Nanobody variants against a sigma-24 subunit

The target is the ECF-subfamily RNA polymerase sigma-24 subunit from Odoribacteraceae, possibly one domain of it: MIQHASIDDSTLFERITRHDAEAFGIVMRRYAGALYAFAFRIVGDTLAAEDIVQEVFINLWEKRRKLSPGPSLRNFLYLAVRNLSLNHLRMQKNHLAQTNAYLFEQKAGLWVIEEERYRLLSEAIKQLPPRTATVIGYSCDGLSQEEIARKMGITVATVKLLKSHGIQKLKKILGPLSFLLVMMK

The starting nanobody, numbered sequentially along its chain: DVQLQESGGGSVQAGGSLTLSCTASGLNLRRILVGWYRQAPGKERELIATIFLDGATIYKDSVQGRFIITRDNTGDNTKSTVTLQMNRLKPEDTAVYYCNTLSARTGVETWGQGTRVTVSS

In silico complex, binder last:
């Protein structure tokens, strides 16, 4: 094992802002495959997806002084890949690619691997009040509002209120990453 | 699969120069990131330079300005040569130097066997 998998992302991000090439190398090794998979699902082209992933890493390094230590590095990387991928489709000079860019804006969260999507949301969900976080968690698991109400011993009306409040708070917390909330029931 | 062959190591006096070469061969070389690492005795392997396909470069602060990484993808996608020009060498640059590739698509790494550089004071 050459890479130390236990160094957390916030530590790596802080080190990168201080010009640490070793931390940058660890980030590239940790994320290259996952970011490629995400980009490829958006653009449908091997070469374009690889170029997008490389551009994300180059931009991370070149803009490192402008980045605030502490934000989720993972969320930053996935947002950057999404934005570059959608821009790639919009820059193509054919109607199908431009139509797909509009559709992908609506569905991009579905193309993040389910395990990865839940992991990306977990930081935001931890910031919710406990009962609200529980309702959101069950909704992510696919339970109906009636099932959630039964499991929690509360009314469906209360589930609806907690879910609405939770989604509203998550949008504020996630900001540009709110696309991860697509298709939450 | 990518195959790596390193060359150019050796002994040199402090203040001198060496050029290391890494030849990568295999399919899909357009899709790899190339880096140079080094490992001094008793220390962990450390990244010292990386070059991207578009020519962008990254250096560890301790080698910035002394080391120059370049890449030549001559002819086709099956061969790539990456050079590390090392100038104004210091005894603390003594290490085994490794060429490394990282697939942007798979995250798979490939390492060379290493080439020894010894800098005498």
């Amino acid at each position: 094992m050459i890479q130390h998998a236990s160094i957390d992302d916030s530590t790596l991000f802080e080190r990168i802002t201080r010009h640490d090439a070793e931390a940058f190398g660890i980030v590239m090794r940790r994320y290259a495959g996952a970011l490629y998979a995400f980009a490829f699902r958006i653009v449908g082209d091997t070469l374009a997806a690889e170029d997008i992933v490389q551009e994300v890493f180059i931009n991370l390094w070149e803009k490192r002084r402008k980045l605030s230590p502490g934000p989720s590095l993972r969320n930053f990387l996935y947002l950057a890949v999404r934005n570059l991928s959608l821009n790639h489709l919009r820059m193509q000079k054919n109607h199908l690619a431009q139509t797909n860019a509009y559709l992908f804006e609506q569905k991009a969260g579905l193309w993040v691997i389910e395990e990865e999507r839940y992991r990306l949301l977990s930081e935001a969900i931890k910031q919710l009040p406990p009962r609200t976080a529980t309702v959101i968690g069950y909704s992510c698991d696919g339970l109906s509002q009636e099932e959630i109400a039964r499991k929690m011993g509360i009314t469906v009306a209360t589930v609806k209120l907690l879910k609405s409040h939770g989604i509203q708070k998550l949008k504020k917390i996630l900001g540009p990453l709110s696309f991860l909330l697509v298709m939450m029931k | 699969d990518v195959q790596l062959q390193e060359s150019g190591g050796g002994s040199v006096q402090a203040g001198g120069s060496l050029t290391l070469s890494c030849t990568a061969s295999g399919l899909n070389l357009r899709r790899i990131l190339v880096g140079w690492y080094r490992q001094a005795p008793g220390k962990e392997r450390e990244l010292i330079a990386t070059i991207f396909l578009d020519g962008a470069t990254i250096y560890k602060d301790s080698v910035q300005g002394r080391f120059i990484i370049t890449r030549d993808n001559t002819g086709d996608n099956t061969k790539s040569t990456v050079t590390l020009q090392m100038n104004r060498l210091k005894p603390e640059d003594t290490a085994v130097y490794y060429c490394n590739t990282l697939s942007a698509r798979t995250g798979v790494e490939t390492w060379g066997q290493g080439t020894r550089v010894t800098v005498s004071s």

All structures and binding outcomes here are computed predictions, not measurements.

The first variant is L53T, in the binder's CDR2, where leucine lies against target Q54 and hydrogen-bonds to it through the backbone. Predicted affinity is essentially unchanged. Threonine keeps both interactions and adds a hydrogen bond to Q54, with no evident benefit. The starting design remains the incumbent.

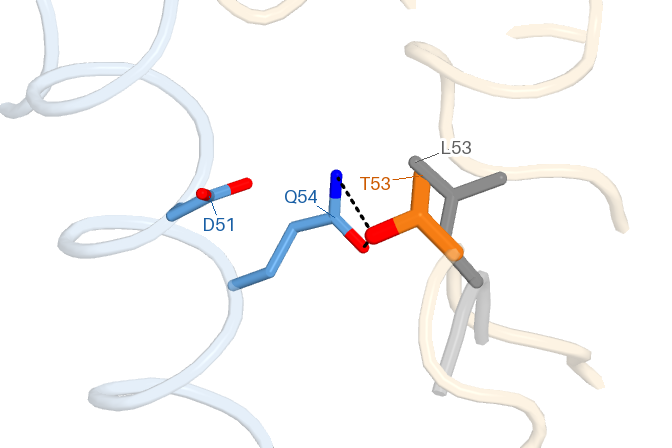
L53T beside target D51 and Q54, with the old side chain gray, the new one orange and target residues blue. The close-ups each come from a single predicted structure, whose polar contacts are dashed; the discussion ignores those that don't recur across predictions.

D54S+I58V alters CDR2, where binder D54 grazes target I58 and the binder's own I58 rests on target F24 and W61. This variant is more likely to bind, by the model, and becomes the incumbent. Serine and valine keep the same partners, while binder L53 loosens against target Q54. The contacts do not explain the gain, and neither mutation can be credited alone.

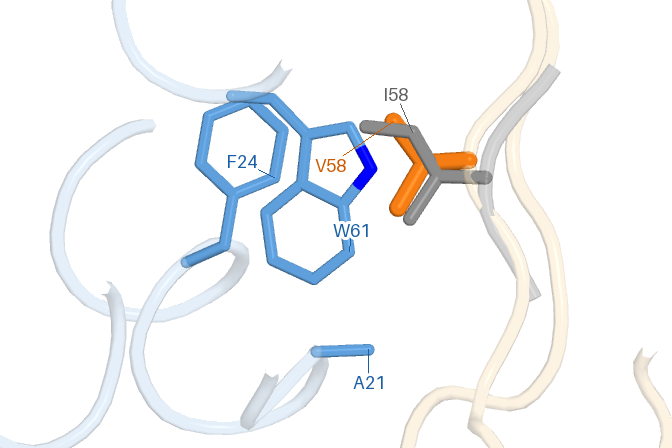
I58V with target A21, F24 and W61.

A104V enlarges a CDR3 alanine that only brushes target A32, Y36, E50, V53 and Q54. Predicted affinity increases, and the mutation is carried forward. Valine sits firmly against target V53 and Q54, so its extra methyl groups probably fill space that alanine leaves open.

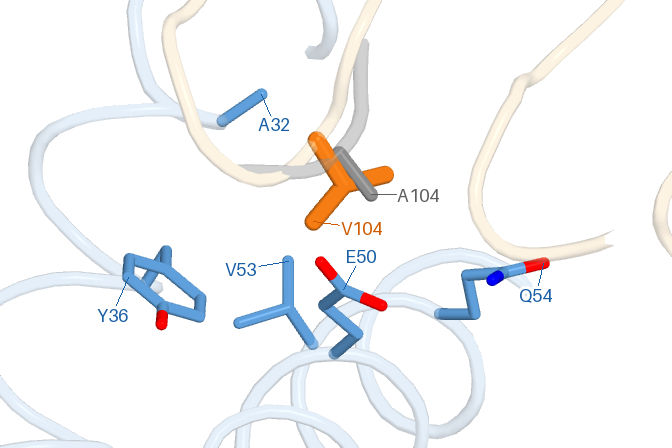
A104V among target A32, Y36, E50, V53 and Q54.

R105Y replaces a CDR3 arginine that lies along target Y36, T46 and E50 and forms a salt bridge with E50. The calculation strongly disfavors it, and arginine stays. Tyrosine retains only the Y36 contact. A bulky, rigid ring may fit poorly where a flexible chain reaches the acid, so lost charge need not be the whole cause.

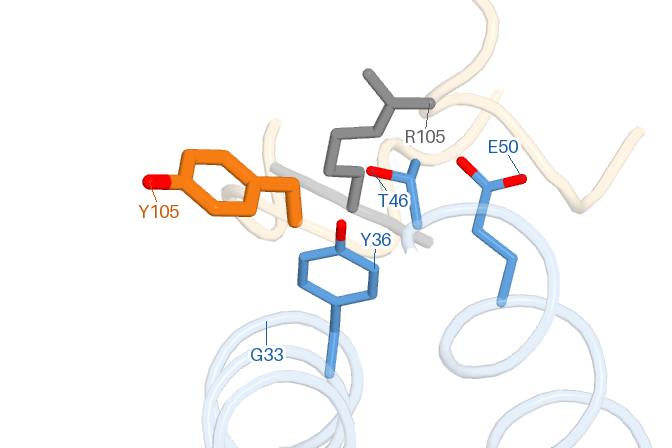
R105Y with target G33, Y36, T46 and E50.

L33M changes a CDR1 leucine that leans on target Q54. By the model, binding is about as likely as before, and the incumbent stands. Methionine reaches target M28 and F57 instead, apparently trading one contact surface for another of similar value.

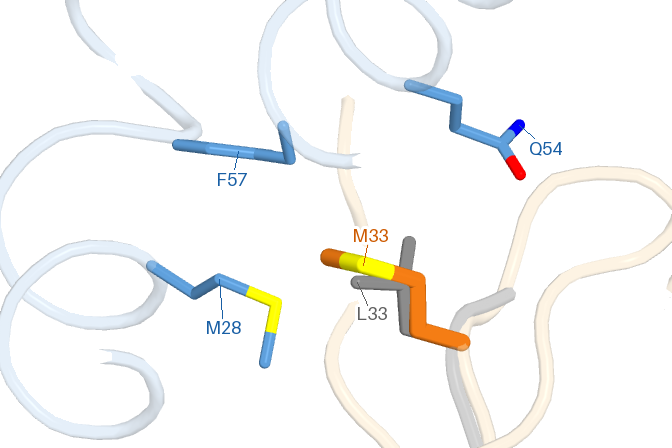
L33M near target M28, Q54 and F57.

L33I+L53T changes two binder leucines near target Q54, with L33 resting against it and L53 now only skimming it. The pair is predicted to boost binding and forms the new incumbent. Isoleucine keeps the Q54 contact, while threonine closes in and hydrogen-bonds to Q54 through both backbone and side chain. A small polar residue plausibly suits this glutamine, but L53T alone was neutral in the starting design, so the credit cannot be divided.

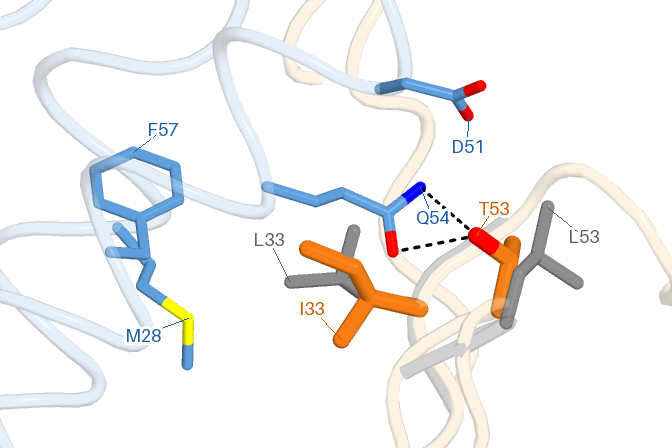
L33I+L53T with target M28, D51, Q54 and F57, the old binder superimposed on the new pose.

V104L lengthens the CDR3 valine, which now touches target Y36, V53 and Q54. Predicted affinity decreases, so valine is retained. Leucine meets target E50 and Q54 but gives up Y36 and V53. The site seems to suit a compact branched side chain better than a longer one.

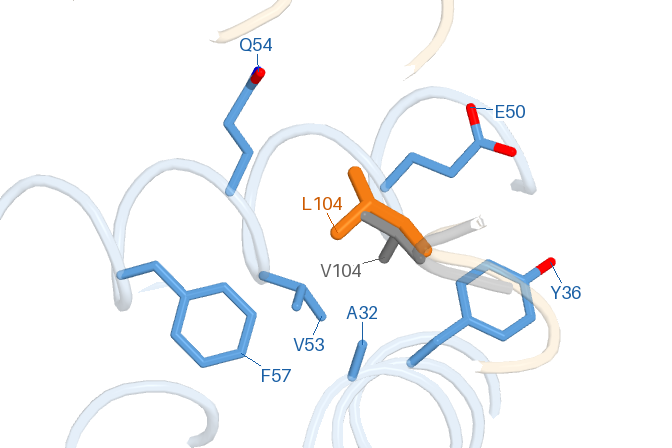
V104L among target A32, Y36, E50, V53, Q54 and F57.

F52V shrinks the CDR2 phenylalanine that spans target F24, M28, Q54, F57 and I58. The variant is less likely to bind, by the model, and is dropped. Valine reaches only target I58. Binder I33 picks up target M28, while binder V104 loses target Y36. A small side chain probably cannot cover this broad, largely hydrophobic patch.

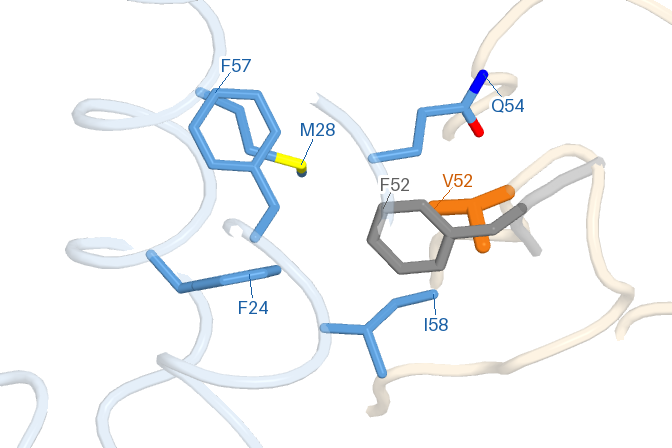
F52V with target F24, M28, Q54, F57 and I58.

I33L+V104A restores two starting residues, replacing binder I33, which touches target Q54, and binder V104, which touches target Y36, V53 and Q54. The calculation disfavors the pair, and the incumbent holds. Both restored residues contact Q54, and binder R105 settles against target E50, but alanine misses Y36 and V53. This agrees with the earlier benefit of A104V, though position 33 may contribute too.

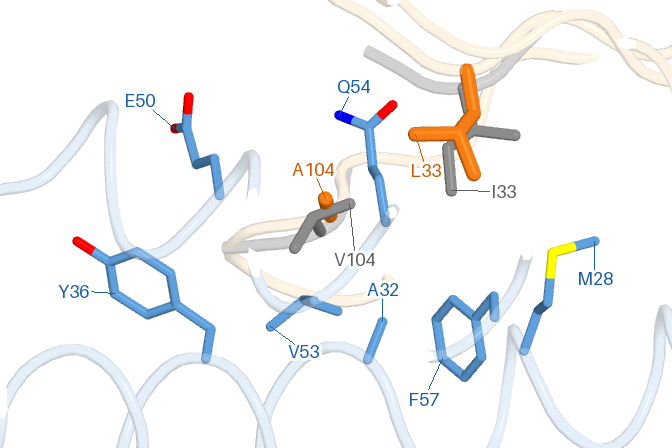
I33L+V104A with target M28, A32, Y36, E50, V53, Q54 and F57.

F52L+G107E combines a change to the ring covering the target's F24 patch with one to a CDR3 glycine that grazes target G33. Predicted affinity falls sharply, and neither is kept. Leucine holds target F57 and I58 but loses F24, M28 and Q54. Glutamate lies against target G33 and hydrogen-bonds to its backbone, and binder I33, V58 and R105 gain contacts. Losing the ring is a plausible cause, given F52V, but the glutamate's effect is not isolated.

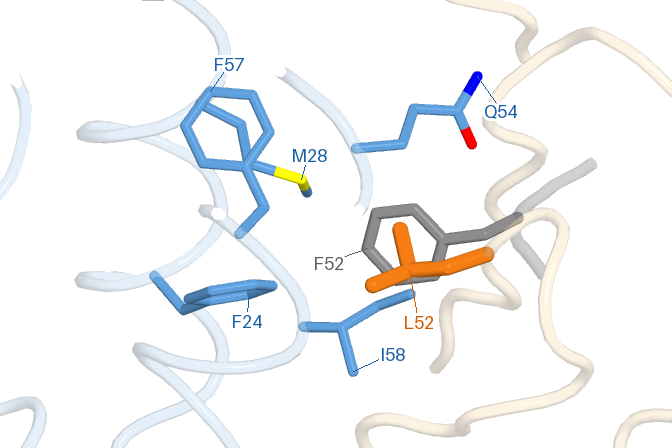
F52L with target F24, M28, Q54, F57 and I58.

G107Q changes only that glycine next to target G33. The calculation shows no clear preference, so glycine stays. Glutamine makes fuller contact with G33, while binder V104 loses target Q54. There appears to be room for a side chain here, but little reward.

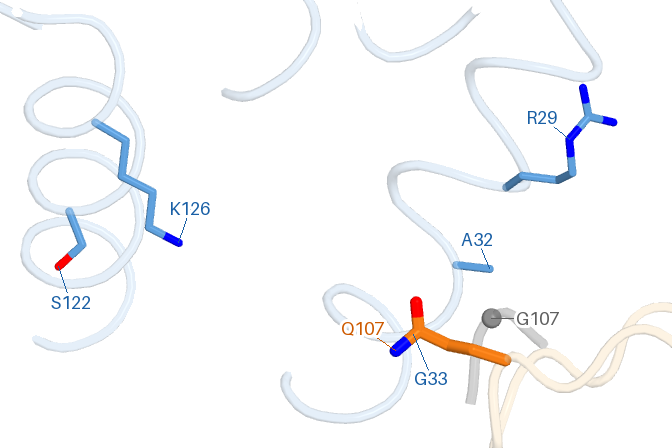
G107Q with target R29, A32, G33, S122 and K126.

G107P+E109A replaces the same glycine and a CDR3 glutamate that lies against target R29 in a salt bridge. The pair is predicted to diminish binding greatly and is discarded. Neither new residue keeps a stable contact with the target, and binder V104 loses target Q54. The missing charge pair could be responsible, as could proline's constraint on the loop backbone.

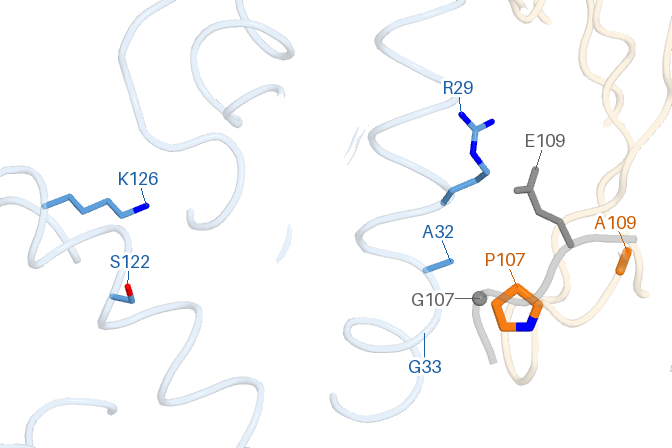
G107P+E109A with target R29, A32, G33, S122 and K126.

R31M+A56E changes a CDR1 arginine that forms salt bridges with target E50 and D51, and a CDR2 alanine resting on target I58. Predicted affinity holds about level, and the incumbent stays. Methionine makes no lasting contact, while glutamate keeps I58 but approaches the like charge of target E62. Binder V104 gains target E50, and binder L47 loses its backbone hydrogen bond to target E22. The R31 salt bridges seem dispensable, perhaps because exposed charges are nearly as well satisfied by water.

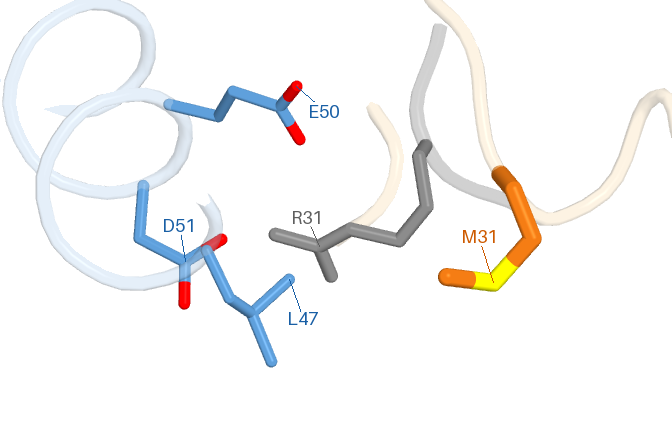
R31M near target L47, E50 and D51.

S103D+R105F alters CDR3, where serine brushes target A32 and arginine touches target Y36 and T46 while pairing with E50. By the model, this variant is less likely to bind, and it is set aside. Phenylalanine keeps Y36 and T46 without the salt bridge, and aspartate brings a negative charge near E50. Repulsion or another ill-suited ring at 105 could each explain the decline.

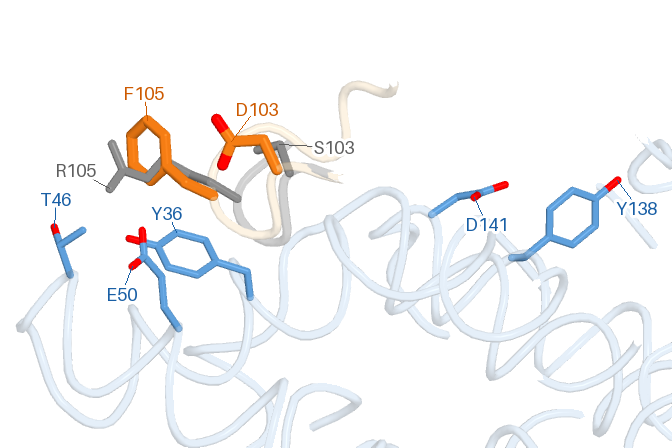
S103D+R105F with target Y36, T46, E50, Y138 and D141.

G107L puts a hydrophobic residue in place of the glycine that skims target G33. It is predicted to leave binding about the same and is not adopted. Leucine rests on G33, binder V104 shifts from target Y36 and Q54 to A32 and E50, and binder R31 loses its salt bridge to target E50. As with glutamine, covering G33 brings no apparent net gain.

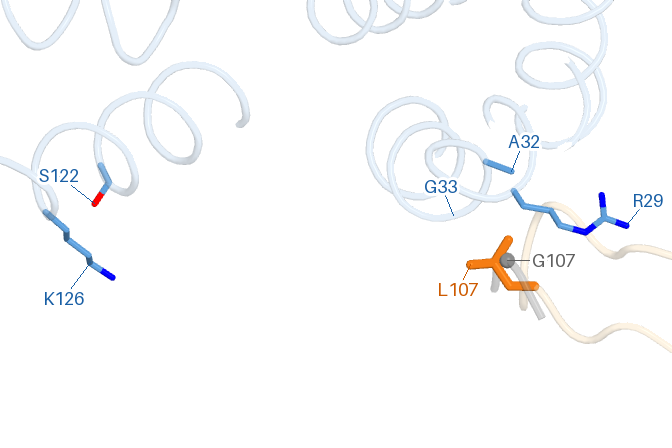
G107L with target R29, A32, G33, S122 and K126.

Y59P+R105S changes a CDR2 tyrosine that grazes target W61 and the arginine that engages target Y36, T46 and E50. The calculation rates it on a par with the incumbent, which is kept. Proline lightly touches target A21, and serine retains only Y36. Elsewhere, binder V58 gains target A21, and binder K60 forms a salt bridge with target E22. These contacts may compensate, or a small residue at 105 may be easier to accommodate than a ring. Either way, the arginine's salt bridge is not indispensable here.

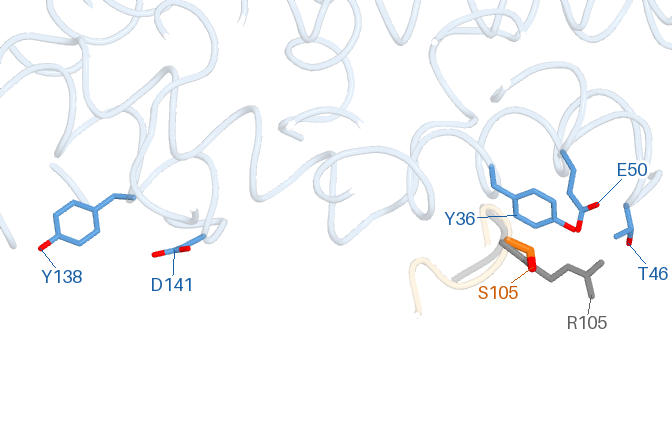
R105S with target Y36, T46, E50, Y138 and D141.

L102F enlarges a CDR3 leucine lying against target M28 and R29. The calculation favors it, making this variant the incumbent. Phenylalanine keeps both partners and extends to target A32, while binder V104 moves from target Y36 and Q54 toward A32 and E50. The flat ring probably covers more of this helix face, including the nonpolar stem of R29.

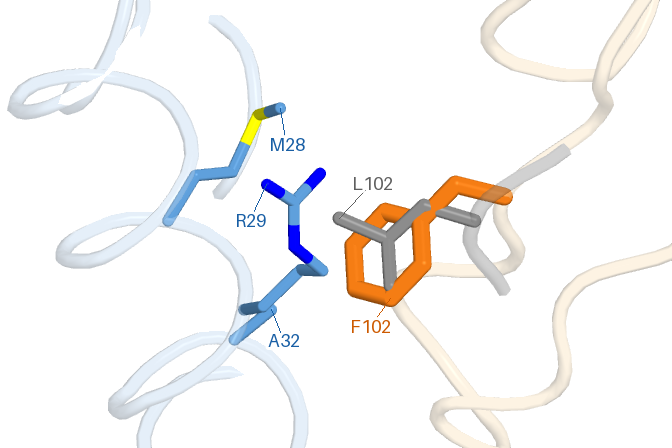
L102F against target M28, R29 and A32.

F52V returns in this new background, where the phenylalanine touches target F24, M28, Q54 and I58. The variant is far less likely to bind, by the model, and F52 is retained. Valine keeps only Q54 and I58. Binder V104 regains target Q54, but binder F102 loses target M28, suggesting that the ring at 52 also helps seat CDR3.

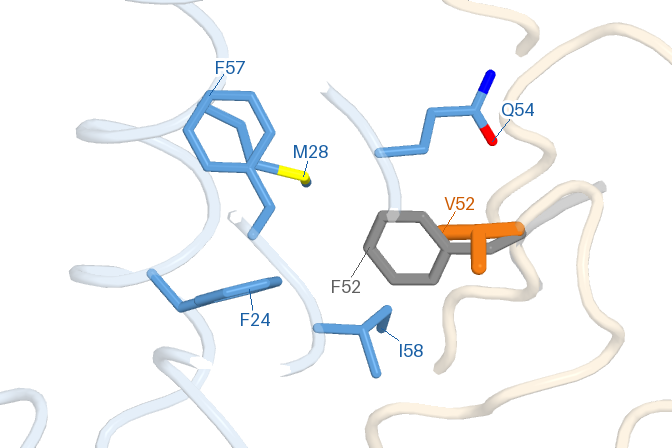
F52V with target F24, M28, Q54, F57 and I58.

The best design overall is L33I+L53T+D54S+I58V+L102F+V104 in place of the starting A104, with a confidently modelled interface and much higher predicted affinity than the start: DVQLQESGGGSVQAGGSLTLSCTASGLNLRRIIVGWYRQAPGKERELIATIFTSGATVYKDSVQGRFIITRDNTGDNTKSTVTLQMNRLKPEDTAVYYCNTFSVRTGVETWGQGTRVTVSS

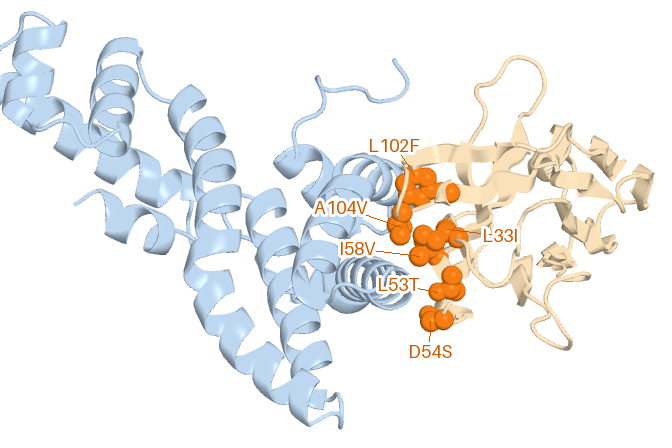
The final complex, with the target pale blue, the binder pale orange and side chains that differ from the start as orange spheres.

Against this target, the predictions favor nonpolar coverage of its helices, with phenylalanine at binder position 52 over target F24, M28, Q54 and I58, and at 102 over target M28, R29 and A32. At binder 104 they prefer valine, beside target V53, to either alanine or leucine. Binder V58 against target F24 and W61, and I33 and T53 at target Q54, belong to favored pairs of mutations, though their individual benefits are unproven.

Among the charges, the predictions support keeping binder R105 near target E50 and, less certainly, binder E109 near target R29. Binder R31 appears replaceable, and position 107 accepts glutamine or leucine without gain. They argue against smaller aliphatic residues at 52 and aromatic rings at 105. Aspartate at 103 and glutamate or proline at 107 also warrant caution, although each appears only alongside another suspect mutation.